Nanobody design against a long-chain-fatty-acid--CoA ligase

The starting design was a 120-residue nanobody that lay across a largely acidic surface of a long-chain-fatty-acid--CoA ligase from Microbacteriaceae, mainly using its second and third binding loops, CDR2 and CDR3. Every structure and binding outcome described here was computed rather than measured.

Target sequence: MILRAGTNVHPTEIERVLEAHPAVRGAVAFGVPDVDLGQRIEAVVDATGSDVTEERLLAWIASRLDASRRPAAVHVVASPVRDDAGKTSRRAYARRYADPGDQRG

Starting nanobody: QVQLQESGGGLVQAGGSLRLSCAASGSDLEYYRYGWYRQAPGKQRELVAHSFATGYTRYADSVKGRFTISRDNAKNTVYLQMNSLKPEDTAVYYCNARRFGPDGTRLNYWGQGTQVTVSS

Predicted starting complex, target first:
């Protein structure tokens, strides 16, 4: 559960939209503390074997999710984002992708 | 590799305005998250504003409604428009560019800073 600007957003809503993209092998969405929004949405995407860009994935999201549910960033990586059992730690990703000053939001 | 050069700082009276510029050079500049930070003497560096590659912008509470971050991708330049300046805005202002690479590498670049001094 991500609380963005007072709206509850389930990470799986974003993950399912990203994972519907043919280049995406797996996606994890997570909430990061944010001075304006309370939390902002970010995502990490395994696009191993593809040259897909953040810009292309953001366009894909924009046609399928309204603005209140859209990630502020999509990180394209070339490695698994979930273990073999499908498990991940959204808390660990949130810490990894936080900016200096995010704890004050 | 990214290099950042700030300009536009100076001395201004309270209530005045300044526009800071940050010229970026290097590769993949459109994928970076750009920010302005500031540091007053004896204090920790603090976030002023961020401009995300997605177009999301955010501000520290102390500057909301007075400062505006913007970016011009054609000129590879990030701006900070500072209006209604106060003496407590006096600081060295730093441009920052951050990106997370596909291998998880954190890329983090800073400019040299530009002094802003607001007299009462």
């Amino acid at each position: 559960m991500i609380l963005r600007a007072g709206t509850n957003v389930h990470p799986t809503e974003i993950e399912r939209v990203l994972e519907a993209h043919p280049a995406v092998r797996g996606a994890v969405a997570f909430g990061v503390p944010d001075v304006d929004l309370g939390q902002r949405i970010e995502a990490v995407v395994d696009a191993t074997g593809s040259d897909v860009t953040e810009e292309r994935l953001l366009a894909w999201i924009a046609s399928r999710l309204d603005a209140s549910r859209r990630p502020a960033a999509v990180h394209v990586v070339a490695s698994p984002v979930r273990d073999d059992a499908g498990k991940t730690s959204r808390r660990a990703y949130a810490r990894r992708y936080a900016d200096p000053g995010d704890q004050r939001g | 590799q990214v290099q950042l050069q700030e300009s536009g700082g100076g001395l201004v009276q309270a209530g005045g305005s300044l526009r800071l510029s940050c010229a970026a050079s290097g590769s993949d500049l459109e994928y970076y998250r750009y920010g302005w930070y500031r540091q007053a003497p004896g204090k920790q560096r603090e976030l002023v504003a961020h401009s995300f590659a997605t177009g999301y912008t955010r501000y520290a509470d102390s500057v909301k409604g007075r400062f505006t971050i913007s970016r011009d991708n054609a000129k590879n330049t990030v701006y900070l428009q500072m209006n209604s300046l106060k003496p407590e805005d006096t600081a060295v202002y730093y441009c920052n560019a951050r990106r997370f690479g596909p291998d998880g590498t954190r890329l983090n670049y800073w400019g040299q800073g530009t002094q802003v001094t607001v007299s009462s």

Residues are numbered sequentially along each chain, not by an antibody scheme. In CDR2, Phe52, Thr54 and Tyr56 gathered around target Ala72, while Arg58 reached several target aspartates. Arg33 of CDR1 paired with target Glu42 and Asp99, and CDR3 followed the target from Arg96 to Pro100. Each mutant was compared with the reference, the best design up to that point.

The first mutant combined Y56D and Y59K. Binder Tyr56 had hydrogen-bonded to target Asp34 and rested on Leu37 and Ala72, while the backbone of binder Tyr59 had bonded to target Asp36. The pair was predicted to diminish binding greatly, and no reliable pose emerged. Aspartate probably both removed the ring's packing and placed a negative charge beside an acidic loop.

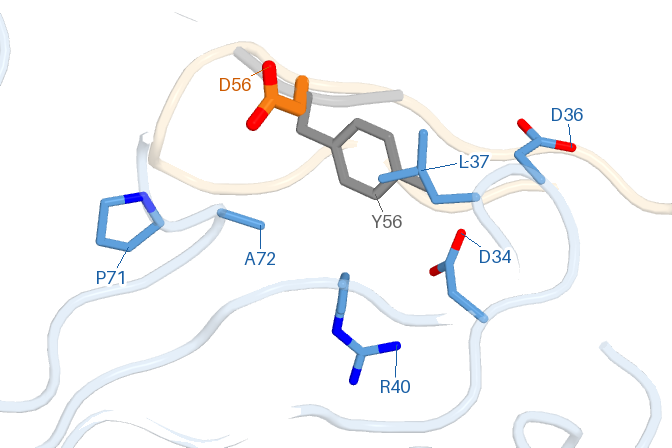
Y56D is overlaid on the reference pose, with the old side chain gray, the new one orange, and target residues including Asp34, Leu37 and Ala72 blue. These views use one predicted model apiece and draw its polar contacts as dashes; a bond that most other predictions lack is treated as absent in the text.

Next came Y31A and F52D. Binder Tyr31 had only grazed target Thr53 and Glu54, whereas Phe52 had lain against target Arg40 and Ala72. Predicted binding diminished sharply, and the nanobody could not be placed with confidence. Exchanging a packed ring for a small carboxylate, which is costly to remove from water, seemed the likelier cause.

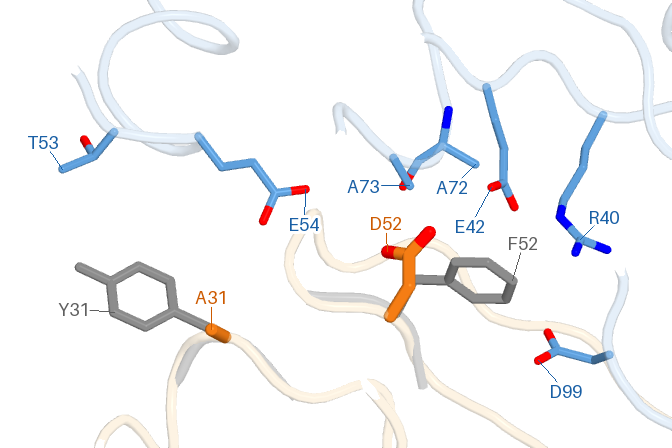
F52D and Y31A are overlaid on the reference pose near target Arg40, Thr53, Glu54 and Ala72.

R58K and F100I each preserved the broad character of the side chain. Binder Arg58 had formed salt bridges with target Asp34, Asp99 and Asp102, and Phe100 had covered target His75 and Tyr97. This mutant was predicted to diminish binding severely. With no dependable pose the cause remained unclear, but preserving charge and hydrophobicity was evidently not enough.

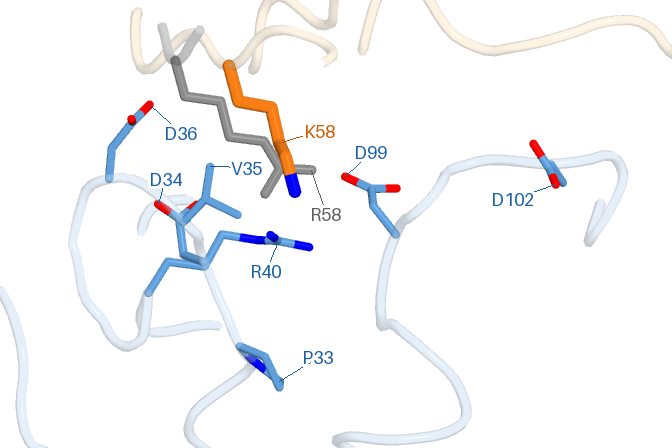
R58K is shown among target Asp34, Asp36, Arg40, Asp99 and Asp102.

Y56H and F100Y exchanged one aromatic ring for another, at the contacts with target Asp34, Leu37 and Ala72 and with target His75 and Tyr97, respectively. Modelled binding was greatly diminished, again without a credible pose. Histidine may have been too short to stand in for tyrosine, although the added hydroxyl at binder position 100 could also have interfered.

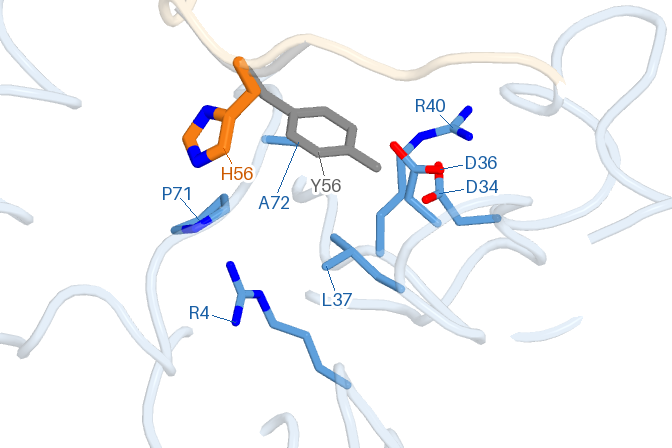
Y56H is overlaid on the reference pose beside target Asp34, Leu37 and Ala72.

N96Y and R98L both altered CDR3. Binder Asn96 had made no lasting contact, while Arg98 had paired with target Asp99 and leaned on Pro100. Together the replacements were predicted to boost binding, and the mutant became the reference. The new Tyr96 packed against target Pro100, whereas Leu98 scarcely reached target Asp99. Binder Tyr37 and Arg106 gained hydrogen bonds to the target backbone at Pro100 and Ala98, respectively. Aromatic rings sit well against proline, which plausibly outweighed the lost salt bridge.

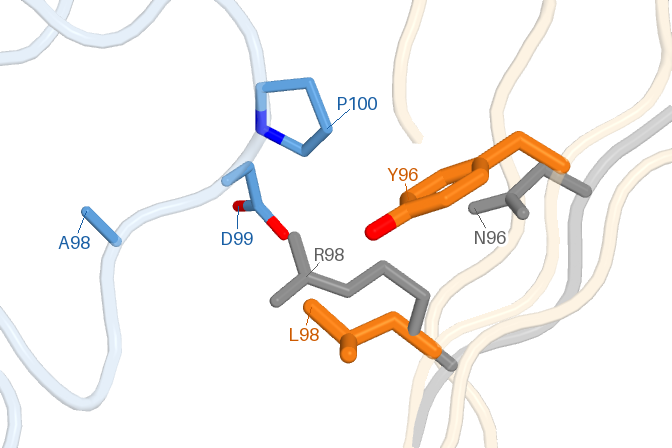
N96Y and R98L are shown with target Ala98, Asp99 and Pro100.

H50Y and Y96F changed the histidine resting on target Asp99 and the new tyrosine on target Pro100. The prediction was for much diminished binding. Binder Tyr50 gained a hydrogen bond to target Asp99 and Phe96 kept the proline contact, but binder Arg33 stopped packing on that aspartate. Crowding by the larger Tyr50 was possible, though the contacts did not explain so large a loss.

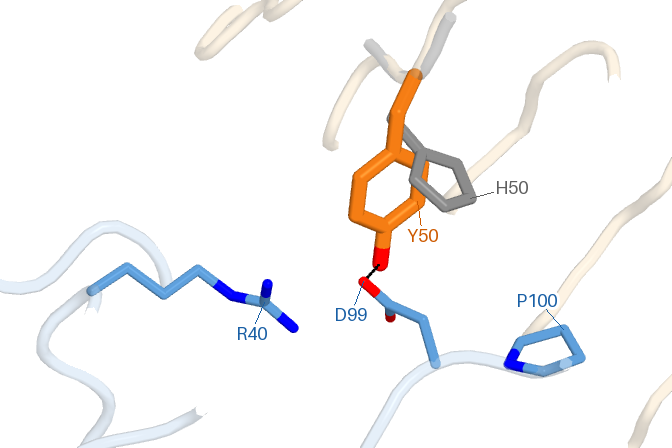
H50Y is shown with target Arg40, Asp99 and Pro100.

L98I and F100V introduced beta-branched side chains where leucine had brushed target Asp99 and phenylalanine had covered target His75 and Tyr97. They were predicted to diminish binding. Valine kept the same partners, but binder Thr54 lost its hydrogen bond to target Ala72, and binder Tyr56 its packing there. Changes in CDR3 had apparently loosened the seating of CDR2.

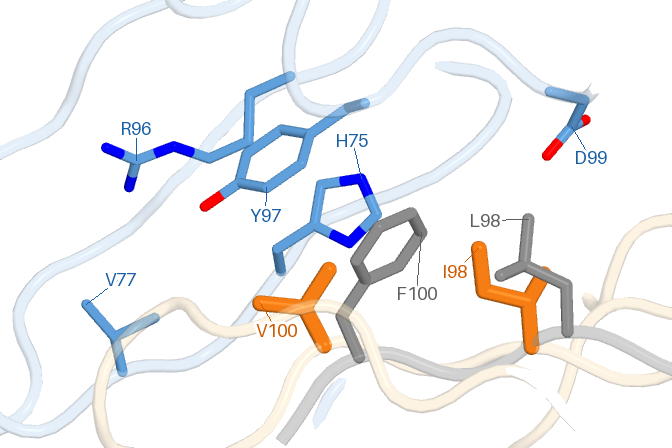
F100V and L98I are shown near target His75, Tyr97 and Asp99.

R58D reversed the charge facing target Asp34, Asp99 and Asp102, and its companion Y96N removed the ring from target Pro100. Computed binding diminished steeply, with no trustworthy pose. Repulsion between carboxylates and the loss of proline packing could each have contributed.

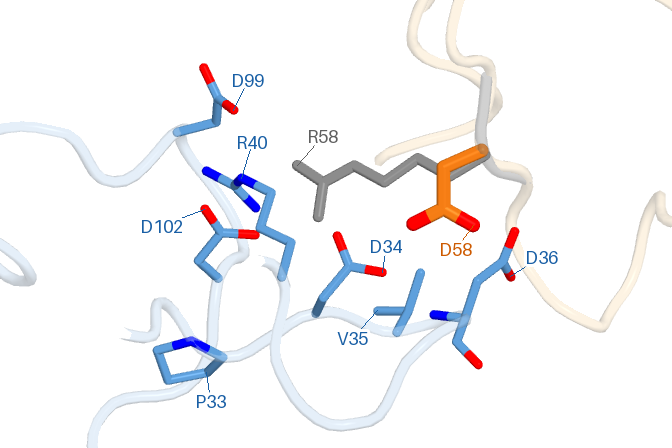
R58D is overlaid on the reference pose among target Asp34, Asp36, Asp99 and Asp102.

F100K and R106G replaced the ring on target His75 and Tyr97 and the arginine that had bonded to the target backbone at Arg96 and Ala98. The pair was predicted to diminish binding greatly. Binder Lys100 retained the ring's partners, but Gly106 made no stable contact, and binder Pro102 lost its backbone bond to target Ala78. Glycine probably removed an anchor while making the loop more flexible.

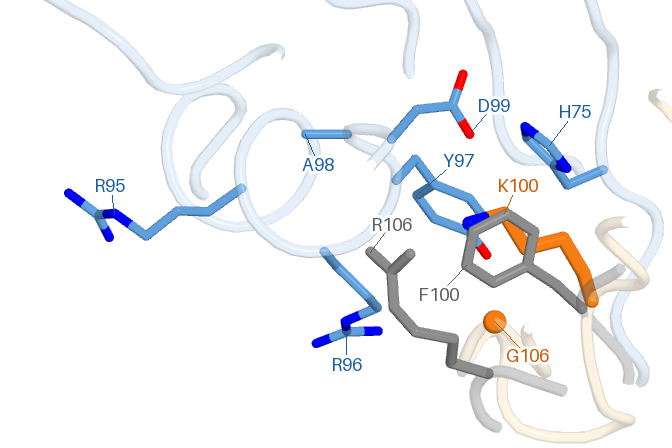
F100K and R106G are shown with target His75, Arg96, Tyr97 and Ala98.

Y59K and R106M changed the same arginine along with the tyrosine whose backbone had bonded to target Asp36. Predicted binding diminished. Binder Lys59 kept that bond, which needs no particular side chain. Binder Met106 settled on target Pro100, while binder Tyr37 left the proline and bonded to target Gly101. Methionine's inability to donate side-chain hydrogen bonds was a likely handicap.

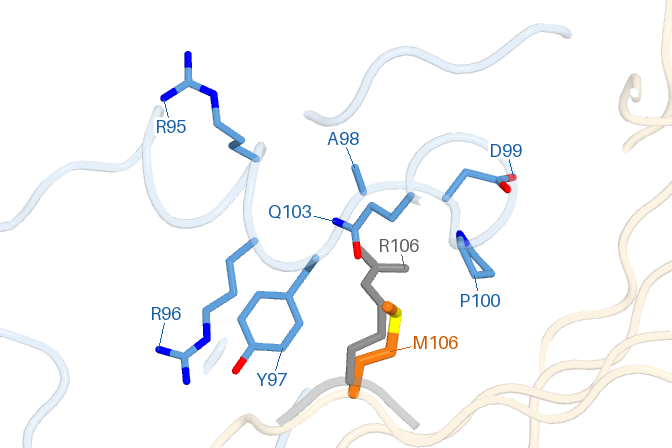
R106M is shown beside target Arg96, Ala98 and Pro100.

In the next mutant, T54S was paired with L98R. Binder Thr54 had touched target Leu58 and Ala72, bonding to the latter's backbone, and Leu98 had hardly met target Asp99. The combination was predicted to boost binding and was carried forward as the reference. Binder Ser54 added a backbone-to-backbone hydrogen bond with target Ala72, perhaps because losing a methyl group allowed a closer approach. The restored Arg98 engaged target Asp99 and the backbone of Tyr97, and binder Tyr96 now bonded to that aspartate too. Either replacement could have supplied the gain.

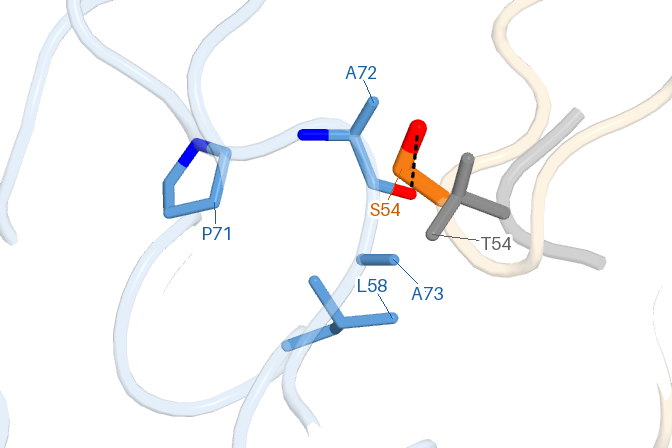
T54S is shown with target Leu58, Pro71, Ala72 and Ala73.

Y31L and R58S followed. Binder Tyr31 had no persistent contact, while Arg58 had paired with target Asp34 and Asp102 but lay near the positive target Arg40. Modelled binding was boosted, making this mutant the reference. Binder Leu31 stayed clear of the target and Ser58 rested on target Asp36. New packing joined binder Leu47 to target Val35, binder Phe52 to target Ala73, and binder Lys64 to target Asp36. A small neutral residue may have relieved repulsion and let the framework approach, compensating for the lost salt bridges.

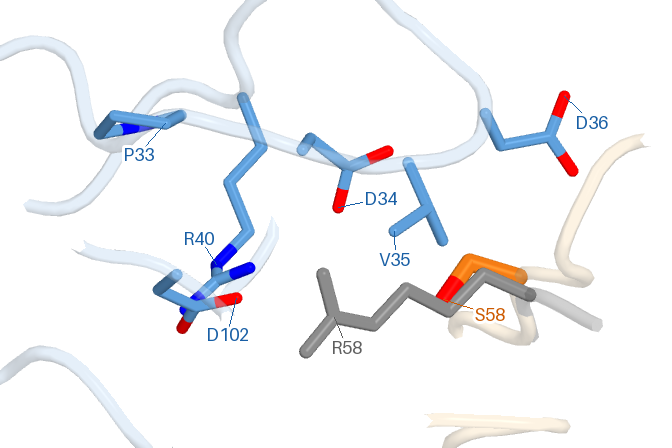
R58S is shown with target Asp34, Val35, Asp36 and Arg40.

R98S removed the arginine that had held target Asp99 and the backbone of Tyr97, and P102V changed a proline that by now had no steady partner. This mutant was predicted to diminish binding. The nanobody adopted a different pose, with its Ser98 out of contact and its Val102 just grazing target Asp36. A lost salt bridge or a less rigid loop might have caused the move.

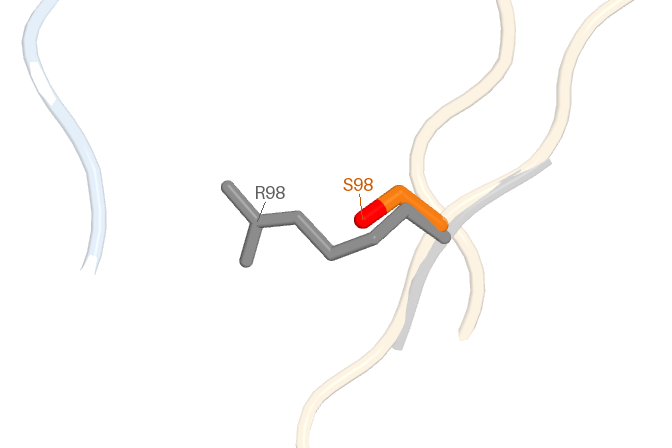
R98S is shown with the old binder overlaid on the new pose and no target residue near enough to draw.

R33H and Y56M replaced the arginine bridging target Glu42 and Asp99 and the tyrosine contacting target Asp34, Leu37 and Ala72. Binding was diminished in the prediction. Binder His33 turned to target Glu54 and Ala73, while Met56 packed on target Leu37, Arg40 and Ala72 without bonding to Asp34. The new contacts apparently did not repay the lost bonds to carboxylates.

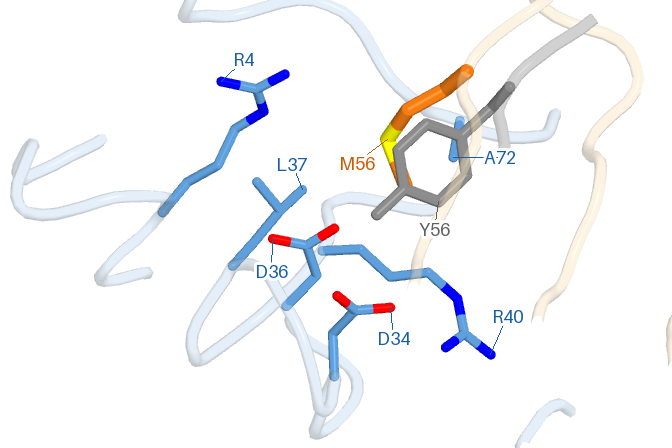
Y56M is shown with target Asp34, Leu37, Arg40 and Ala72.

F52M and R106S were tested together. Binder Phe52 had covered target Arg40, Ala72 and Ala73, and Arg106 had by now added a salt bridge with target Asp99 to its backbone bonds. The replacements were predicted to diminish binding. Binder Met52 missed target Ala73, Ser106 made no lasting contact, and binder Arg33, His50 and Tyr96 each lost an interaction with target Asp99. The network around that aspartate seemed to be interdependent.

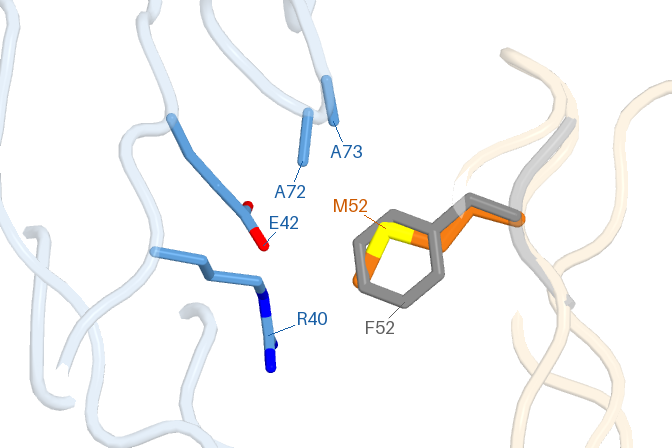
F52M is shown with target Arg40, Glu42, Ala72 and Ala73.

Y96Q and P102T changed the tyrosine that had engaged target Asp99 and Pro100, together with the unpartnered binder proline. Computed binding diminished greatly. The pose shifted, leaving binder Gln96 without a stable contact and Thr102 skimming target Val76 to Ala78. Binder Tyr37 also let go of target Pro100, suggesting that the ring at binder position 96 had helped organize this patch.

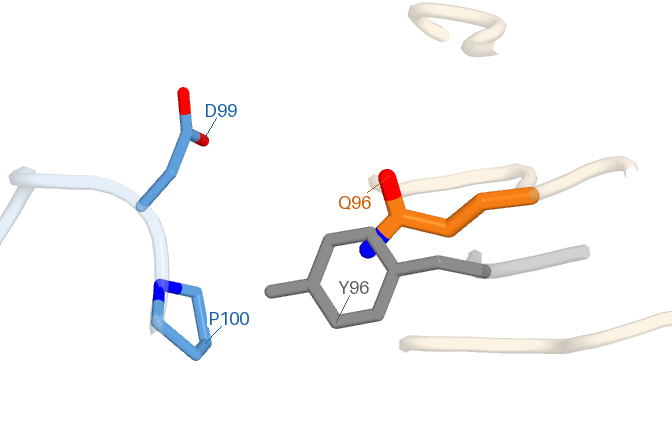
Y96Q is shown beside target Asp99 and Pro100.

F52Y and R106K made conservative changes to the ring on target Arg40, Ala72 and Ala73 and the arginine on target Arg96, Ala98 and Asp99. They were predicted to diminish binding. Binder Tyr52 gained a hydrogen bond to target Arg40 but lost Ala73, and binder Lys106 kept only the bond to target Arg96. Lysine's amine probably could not span the partners reached by a broad guanidinium group.

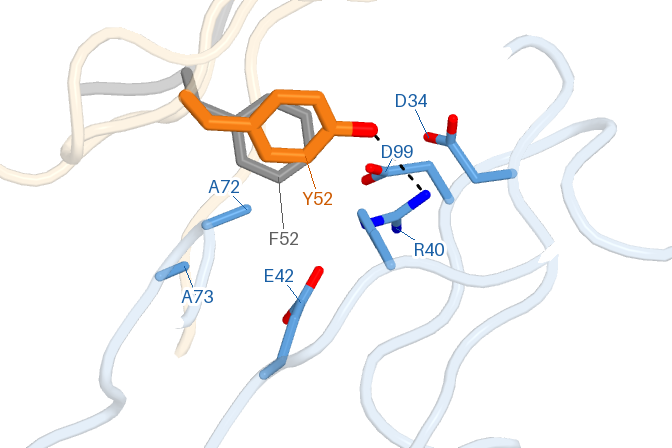
F52Y is shown with target Arg40, Glu42, Ala72 and Ala73.

Y59H and R106L altered the residue whose backbone had met target Asp36 and, again, the arginine on target Arg96, Ala98 and Asp99. Diminished binding was predicted. Binder His59 preserved the backbone bond, but Leu106 found no steady partner, and binder His50 and Tyr96 each lost an interaction with target Asp99. A hydrocarbon side chain appeared poorly suited to this polar site.

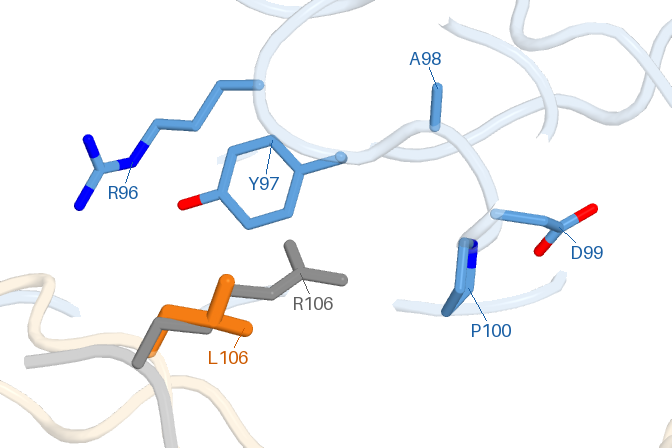
R106L is shown alongside target Arg96 to Pro100.

R33S and Y56E replaced the arginine paired with target Glu42 and Asp99 and the tyrosine on target Asp34, Leu37 and Ala72. The mutant was predicted to diminish binding severely. In a shifted pose, binder Ser33 had no stable contact and Glu56 paired with target Arg4. That salt bridge was presumably a poor exchange for the original charge pairing and aromatic packing.

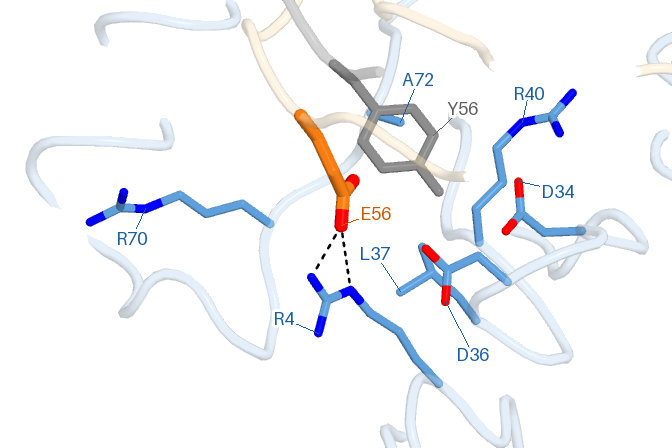
Y56E is shown with target Arg4, Asp34, Leu37 and Ala72.

The best design was therefore the reference established by Y31L and R58S, which also carried T54S and N96Y, with Arg98 restored. Together these replacements were predicted to boost binding greatly over the start, and the interface was modelled with confidence.

Final nanobody: QVQLQESGGGLVQAGGSLRLSCAASGSDLELYRYGWYRQAPGKQRELVAHSFASGYTSYADSVKGRFTISRDNAKNTVYLQMNSLKPEDTAVYYCYARRFGPDGTRLNYWGQGTQVTVSS

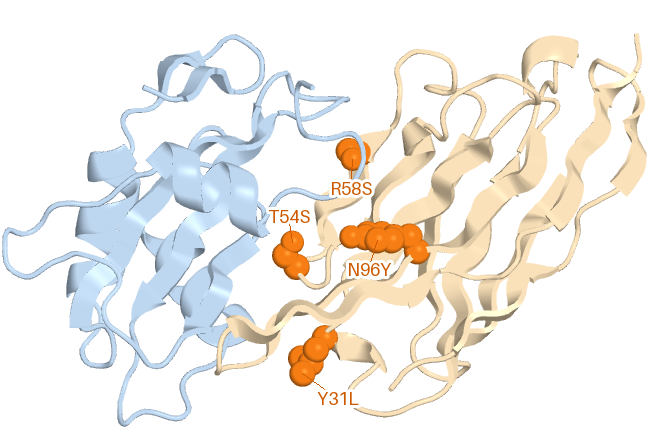
The final complex is shown with the target pale blue, the binder pale orange, and side chains that differ from the start as orange spheres.

The predictions favored a binder that surrounded target Asp99 and Pro100. Arginines at binder positions 33, 98 and 106 supplied salt bridges, binder His50 lay against the aspartate, and binder Tyr96, Tyr37 and Trp110 packed around the proline. They also favored Phe52 and Tyr56 over target Ala72, Phe100 against target Tyr97, and small neutral serines at binder positions 54 and 58. They disfavored mutants with acidic residues at binder positions 52, 56 or 58, with substitutes for Arg33 or Arg106, or with changes to the established aromatic contacts, even conservative ones. Because replacements were made in pairs, these preferences were firmest where several mutants agreed, as at binder Tyr56, Phe100 and Arg106.